# Fitting a nanobody to an acidic and hydrophobic site on a nucleotidyltransferase

How do you cover a surface that mixes carboxylates with oily side chains? Burying a carboxylate costs it its water, so it needs a charged or hydrogen-bonding partner in return. Leucines and valines ask instead for close, nonpolar packing. Our site, on a nucleotidyltransferase from Actinomycetota, poses both problems at once.

Here is the target: MAARPDLRSIVERNRMEILDLVRRHRGRSIAVFGSVARGEATLDSDIDFLVEFESSTSLLDLVHLEAALAELLGVDVDVVSEGALLDRDAEIRNDAIKL

And here is the starting nanobody: QVQLQESGGGLVQPGGSLRLSCAASGFSSALHFASWVRQAPGEGREWVSSIIAGFDATYYADSVKGRFTIARDNVKNTLYLLMDSLKSDDTAVYYCARLRASSGEYKSWGQGTQVTVSS

A model of the two together, with the target as the first chain:
């Protein structure tokens, strides 16, 4: 059996499907941040996504996107809206790897 | 890596007020989907209130609705619970916790702060 790829590789293999889910849920863009982006993730780590949503987006869009990404990728996922970031969250924006 | 620290508990008379604070170290967005949960002696943990930042969405258990207010400081990485009209039934250790929005599962917890309502 082949060794299981790391979480960064799982994201890259599913890039097209991730982008389709984001657009279907009123997202403009998506990036990976946190431990996966820093290369510090383990197989038990969550994948943290930063998403820029359209201004008309509801909480249900975020909840549904998060669930859909988790199902697609087979791992736990956290979606954070870029609109929820504070000015001092620059580290997150600087570490994020856009898809 | 995200660490949560509650404070602001204490002894208060029935009808009194307290403000609890939860400070998060690490990423400011760690309190994006956050909750207050309490545990009275000898009982299980009871959900109290939740907030989802960026959507101005707040939620309350029926037992505290109209008396408690959850808020997040947009400048600080701090979650608050303002408790008014306290009753003896509110006596518990209060925890702040991070939540996954899609599943409702708790990801991490603070150490708790004791609230005691007695005459």
């Amino acid at each position: 059996m082949a060794a299981r790829p790391d979480l960064r590789s799982i994201v890259e293999r599913n890039r097209m499907e991730i982008l389709d889910l984001v657009r279907r849920h009123r997202g403009r863009s998506i990036a990976v941040f946190g431990s996966v982006a820093r290369g510090e993730a383990t197989l038990d780590s969550d994948i943290d996504f930063l998403v820029e949503f359209e201004s008309s987006t509801s909480l249900l869009d975020l909840v549904h996107l998060e669930a859909a990404l988790a199902e697609l990728l087979g791992v736990d996922v956290d979606v954070v809206s870029e609109g929820a970031l504070l000015d001092r969250d620059a580290e997150i924006r600087n570490d994020a790897i856009k898809l | 890596q995200v660490q949560l620290q509650e404070s602001g508990g204490g002894l208060v008379q029935p009808g009194g007020s307290l403000r609890l604070s939860c400070a998060a170290s690490g990423f400011s967005s760690a309190l994006h989907f956050a909750s207050w949960v309490r545990q009275a002696p000898g009982e299980g943990r009871e959900w109290v209130s939740s907030i989802i930042a960026g959507f101005d969405a707040t939620y309350y258990a029926d037992s505290v609705k109209g008396r408690f207010t959850i808020a997040r400081d947009n400048v600080k990485n701090t979650l608050y619970l303002l408790m008014d009209s306290l009753k003896s039934d509110d006596t518990a250790v209060y925890y702040c916790a991070r939540l996954r929005a899609s599943s409702g599962e708790y990801k991490s917890w603070g150490q708790g702060t004791q609230v005691t309502v007695s005459s």

Every structure and every shift in binding here comes from computation, with no measurement to confirm it. Residues are numbered sequentially along each chain, without an antibody scheme. Each step changes the binder and is compared with the running best, which at first is the starting design.

## Step 1: S to R at position 29, Y to A at position 59

Together, R29 and A59 are predicted to be deleterious. In CDR1, S29 only grazes a largely hydrophobic patch around target F33, V80 and I92, while Y59 in CDR2 brushes target L59. The variant cannot be placed reliably on the target. Arginine may be too large here, but we cannot separate that from the loss of the tyrosine.

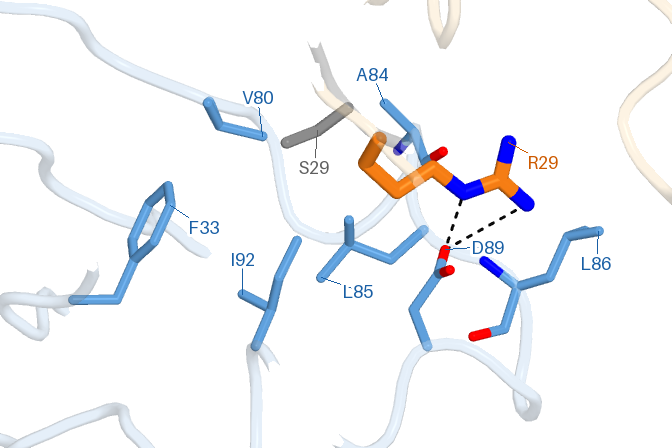
S to R at position 29 near target F33, V80 and I92, with the old side chain gray, the new one orange and target residues blue. Dashes in these pictures mark polar contacts in a single prediction; a bond that most other predictions lack is treated as absent in the text.

## Step 2: F to M at position 55, S to F at position 102

Pairing M55 with F102 is also predicted to be deleterious. F55 in CDR2 rests against target S58, L59 and L62, and S102 in CDR3 hydrogen-bonds to target E66 through both backbone and side chain. We give up a ring at one position and a hydroxyl at the other, and either loss could explain why no dependable pose emerges.

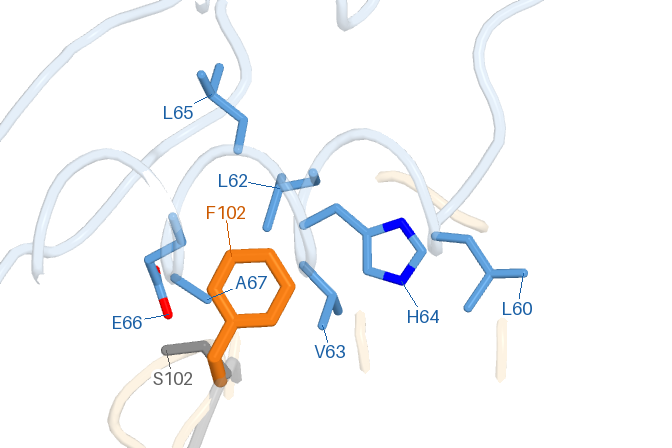
S to F at position 102 near target V63, E66 and A67, with the variant laid onto the earlier design's pose.

## Step 3: F to G at position 27, S to N at position 29, F to V at position 55

The combination of G27, N29 and V55 is predicted to be deleterious. Glycine removes the CDR1 ring that lies against target I92, asparagine enlarges a lightly touching residue, and valine has less reach toward the target's leucines. The modelled complex is uncertain, so lost packing is only a plausible cause.

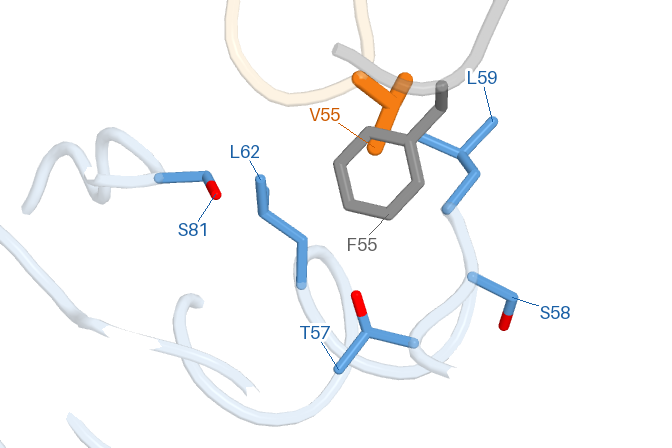
F to V at position 55 beside target S58, L59 and L62.

## Step 4: S to V at position 28, F to L at position 55, S to Y at position 102

For V28, L55 and Y102, the predicted effect is deleterious. Valine lacks the hydroxyl with which S28 in CDR1 bonds to target D89. Leucine stays hydrophobic but has no flat face, and tyrosine is far bulkier than the serine beside target E66. We get no trustworthy pose and cannot single out a culprit.

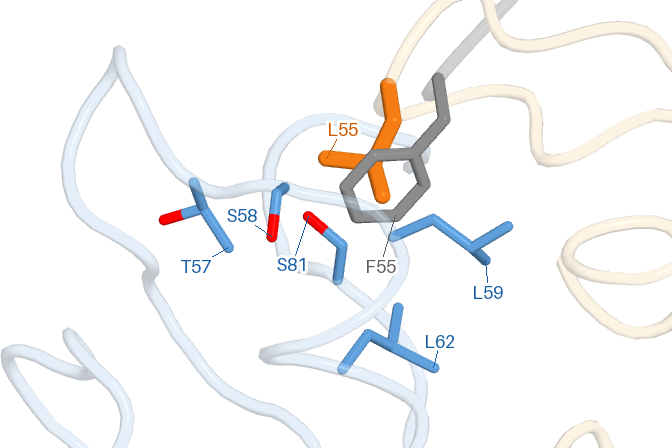
F to L at position 55 beside target S58, L59 and L62.

## Step 5: F to Y at position 27, S to T at position 29, I to L at position 52

Introducing Y27, T29 and L52 is predicted to be neutral. The pose shifts: Y27 keeps target I92 and adds target F33 and V80, while T29 meets target A84. In CDR2, however, L52 gives up the contact that I52 makes with target L59, and binder F55 leaves target S58 and L62. Gains and losses seem to cancel, and the starting design remains the running best.

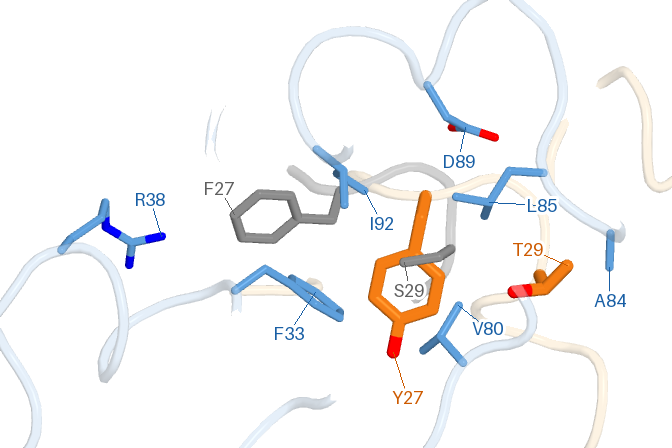
F to Y at position 27 and S to T at position 29 near target F33, V80, A84 and I92.

## Step 6: F to T at position 27, F to M at position 55, S to F at position 102

The set of T27, M55 and F102 is predicted to be deleterious. It repeats the changes of step 2 and also trades the ring on target I92 for a small polar side chain. Threonine does not rescue the pair, and the binder's placement stays unresolved.

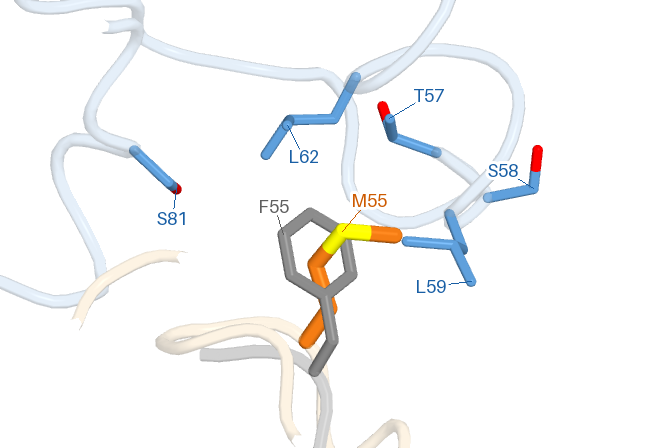
F to M at position 55 beside target S58, L59 and L62.

## Step 7: K to D at position 107

On its own, D107 is predicted to be deleterious. K107 in CDR3 lies against target D78 and forms a salt bridge with it. The variant has no reliable pose, but reversing the charge probably turns that attraction into repulsion.

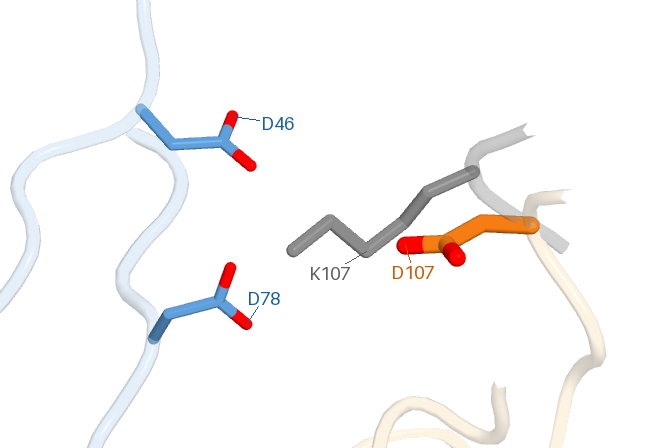
K to D at position 107 near target D46 and D78.

## Step 8: F to K at position 55

Lysine at position 55 is predicted to be deleterious. It puts a flexible, charged chain where a ring covers target S58, L59 and L62, and no convincing complex results. The leucines presumably offer nothing to repay the burial of a charge.

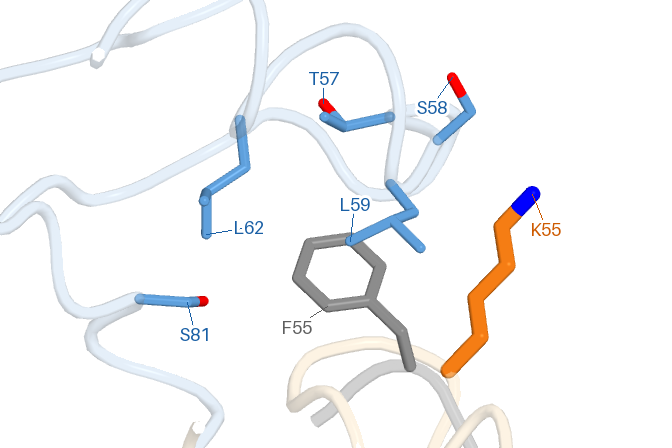
F to K at position 55 near target S58, L59 and L62, with the variant laid onto the earlier design's pose.

## Step 9: F to I at position 55

Isoleucine at the same position is predicted to be deleterious too, again without a settled pose. So hydrophobicity alone seems insufficient. The surface around target L59 and L62 probably suits a broad, flat ring better than a shorter, branched chain.

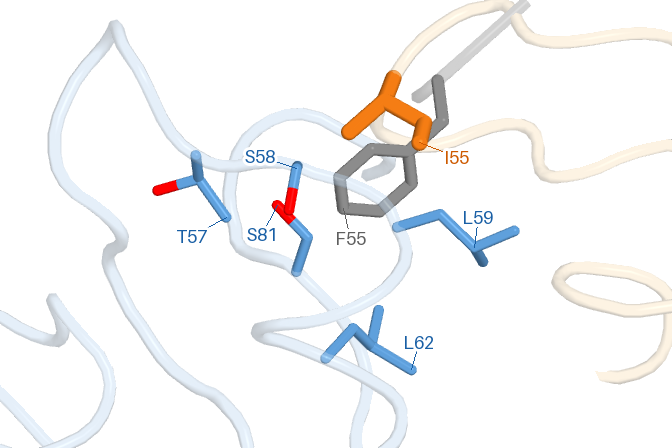
F to I at position 55 beside target S58, L59 and L62.

## Step 10: F to E at position 27

Glutamate at position 27 is predicted to be beneficial, and it enters the running best. The local contacts do not explain this: packing against target I92 disappears, and E27 sits near the like charge of target D48.

The gain may come from elsewhere. Binder S28 loses its hydrogen bond to target D89, but framework R72 forms a salt bridge with that aspartate, despite also nearing target R88. Binder S29 now settles against target F33.

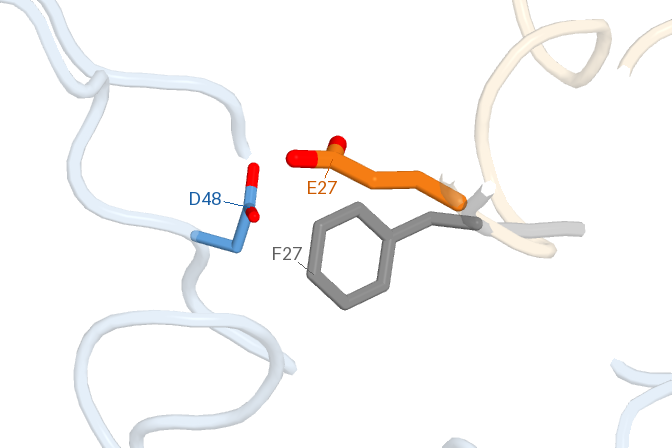
F to E at position 27 near target D48, with the old binder laid onto the new pose.

## Step 11: A to W at position 53, K to H at position 107

Combining W53 with H107 is predicted to be deleterious. A53 in CDR2 just skims target A84, while K107 now bridges to target D46 and D78. Histidine is shorter and mostly uncharged, so it may forfeit those bridges, and tryptophan may need more room. With the pose uncertain, both explanations stay open.

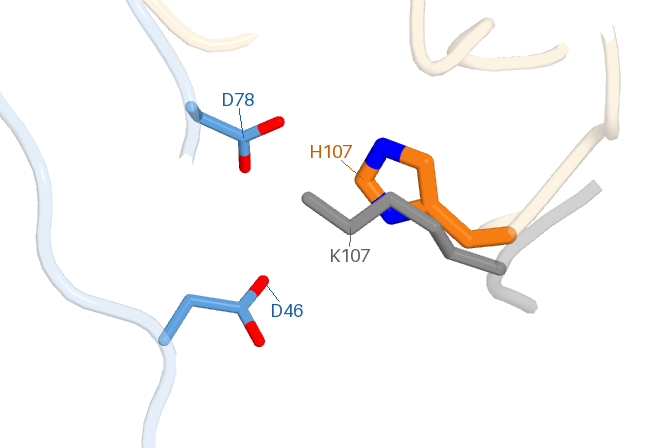
K to H at position 107 near target D46 and D78.

## Step 12: S to N at position 28, G to E at position 54

N28 with E54 is predicted to be strongly deleterious. In the running best, S28 sits against target I92, and G54 in CDR2 lightly touches target A84. Both replacements add bulk, and glutamate brings negative charge toward an acidic site. Crowding or repulsion could be responsible, but we have no reliable structure to check.

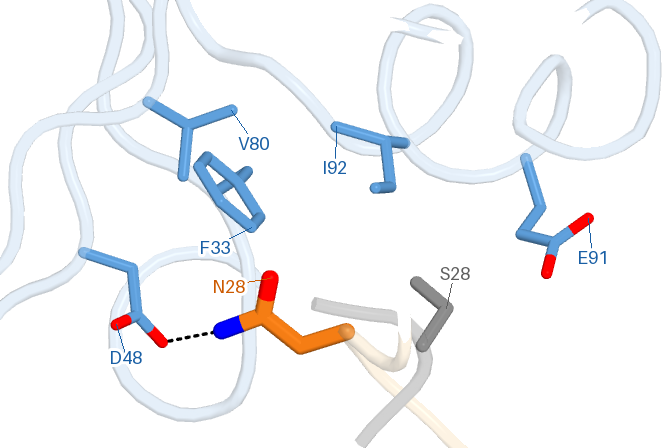
S to N at position 28 near target F33, V80 and I92.

## Step 13: S to A at position 29, F to A at position 33, A to W at position 53

The trio of A29, A33 and W53 is predicted to be strongly beneficial, and we carry all of it forward. The alanines actually surrender contacts. Binder position 29 no longer presses on target F33, and binder position 33, in CDR1, lets go of target L62 and V79.

In exchange, W53 packs against target A84, binder H32 meets target V80, and binder F55 extends to target F53 and T57. Binder R72 loses its salt bridge. Perhaps trimming CDR1 lets an enlarged CDR2 seat more closely, though no single change can take the credit.

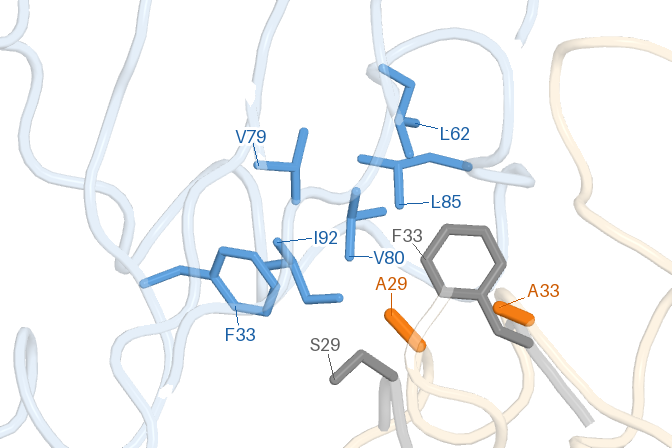
S to A at position 29 and F to A at position 33 of the binder, near target F33, L62, V79 and V80.

## Step 14: E to R at position 27, I to N at position 52, G to E at position 54

With R27, N52 and E54, the predicted effect is strongly deleterious. Arginine could in principle pair with target D48, but no credible pose shows it. Asparagine puts a polar group where I52 meets target L59, and E54 again accompanies a large setback. Either could mask whatever the arginine does.

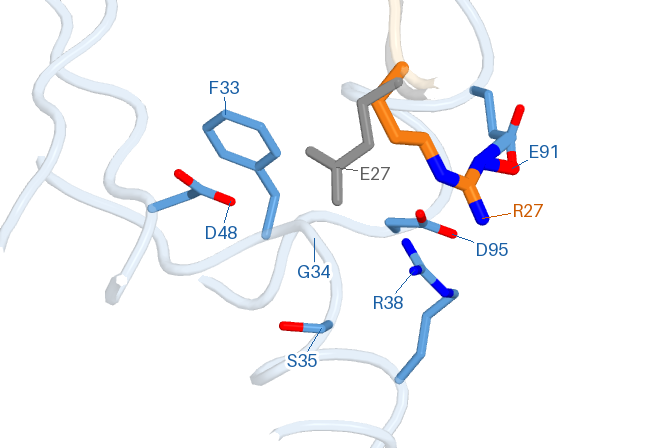
E to R at position 27 near target F33, R38 and D48.

## Step 15: S to R at position 102

Arginine alone at position 102 is predicted to be strongly deleterious. S102 nestles against V63, E66 and A67 on a target helix and hydrogen-bonds to E66. You might expect a positive charge to suit that glutamate, yet the variant finds no clear placement. The space is probably too tight for so long a side chain.

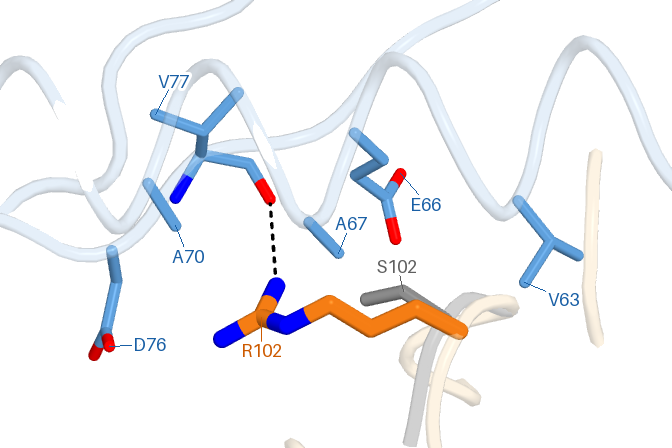
S to R at position 102 near target V63, E66 and A67.

## Step 16: G to Y at position 54, Y to F at position 59

The pairing of Y54 and F59 is predicted to be strongly deleterious. Y54 gains packing against target S81, G83 and A84, and binder F59 keeps the contact with target L59. But binder F55 loses target F53 and S81, and binder A101 loses its backbone hydrogen bond to target E66. The new ring at position 54 may act as a wedge, making its own contacts at the expense of others.

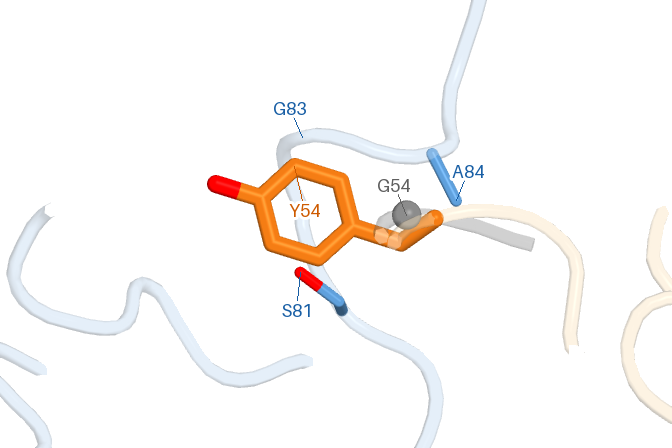
G to Y at position 54 beside target S81, G83 and A84.

## Step 17: E to F at position 27, K to H at position 107

Together, F27 and H107 are predicted to be beneficial, and both join the running best. The returning phenylalanine removes the like charge near target D48 and lies against both that residue and target F33. H107 loses the lysine's salt bridges to target D46 and D78, but binder R98 picks up D78. Meanwhile, binder W53 moves from target A84 to L85 and D89.

Notice that step 10 favors glutamate over this same phenylalanine, and that H107 is part of the unfavorable pair in step 11. The residues introduced at step 13 may have altered what these positions prefer, although we cannot divide the credit here.

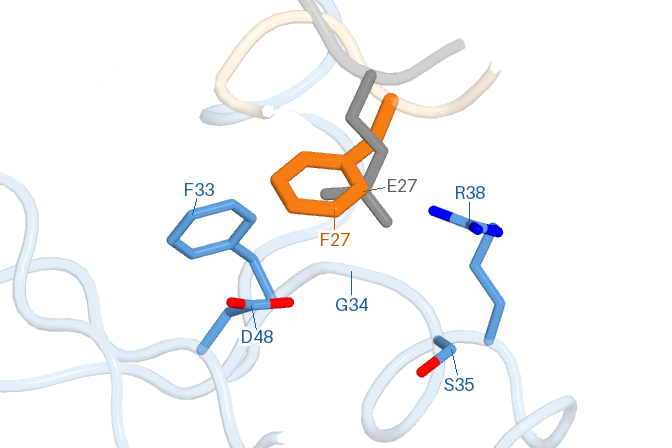
E to F at position 27 near target F33 and D48.

## Step 18: S to G at position 102

Glycine at position 102 is predicted to be deleterious. The backbone hydrogen bond to target E66 survives, but the side-chain bond goes, along with the packing against target V63, E66 and A67. Farther away, binder W53 slips from target L85 and D89 back to A84. Serine seems to contribute more than just its small size.

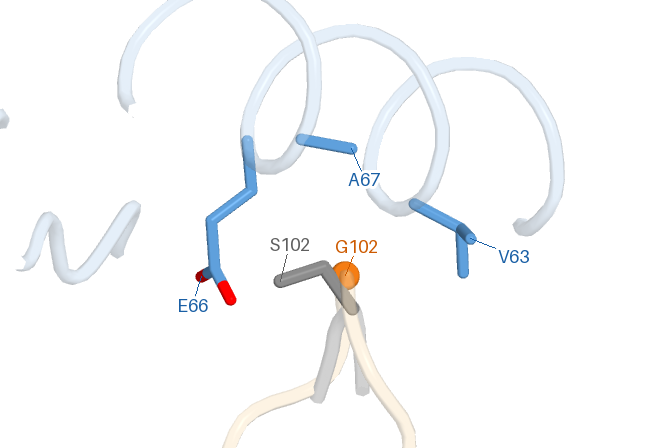
S to G at position 102 beside target V63, E66 and A67.

## What this target wants

The best design overall comes from step 17 and is predicted to bind far better than the start. It carries S to A at position 29, F to A at position 33, A to W at position 53 and K to H at position 107.

Here is its sequence: QVQLQESGGGLVQPGGSLRLSCAASGFSAALHAASWVRQAPGEGREWVSSIIWGFDATYYADSVKGRFTIARDNVKNTLYLLMDSLKSDDTAVYYCARLRASSGEYHSWGQGTQVTVSS

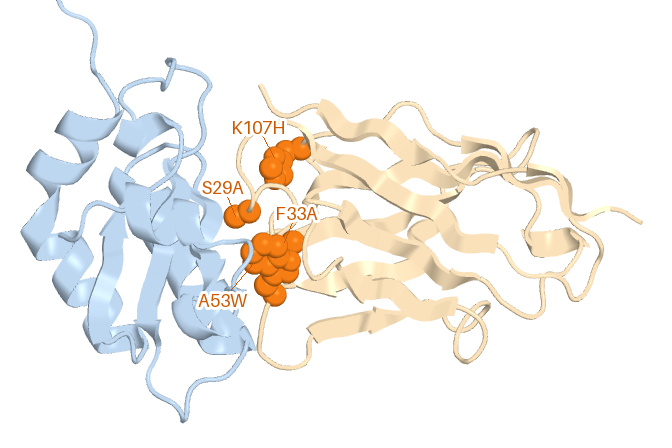
The whole final complex, with the target pale blue, the binder pale orange and side chains that differ from the start as orange spheres.

For the acidic part of the site, the predictions favor positive charge and hydrogen bonding from CDR3. In the confidently modelled final complex, binder R100 pairs with target D46, D76 and D78, and binder R98 also engages D78, though neither arginine is varied here. Binder A101 and S102 hold target E66, and position 102 favors a small hydrogen-bonding side chain over either glycine or arginine.

For the hydrophobic part, they favor well-placed aromatic rings. Binder F55 covers target L59 and L62, with binder I52 and Y59 also on L59. Binder W53 lies along target L85, R88 and D89, and is favored in the company of alanines at binder positions 29 and 33. Binder F27 meets target F33, though the preference at position 27 appears to depend on context. The framework helps too, with R72 bridging to target D89 and with D73, K76 and N77 hydrogen-bonding to target R88.

What should we avoid in the binder? The predictions argue against aspartate at position 107, against replacing the ring at position 55, and against enlarging or removing the serine side chain at position 102. They also favor keeping glycine at position 54, although its replacements appear only alongside other changes.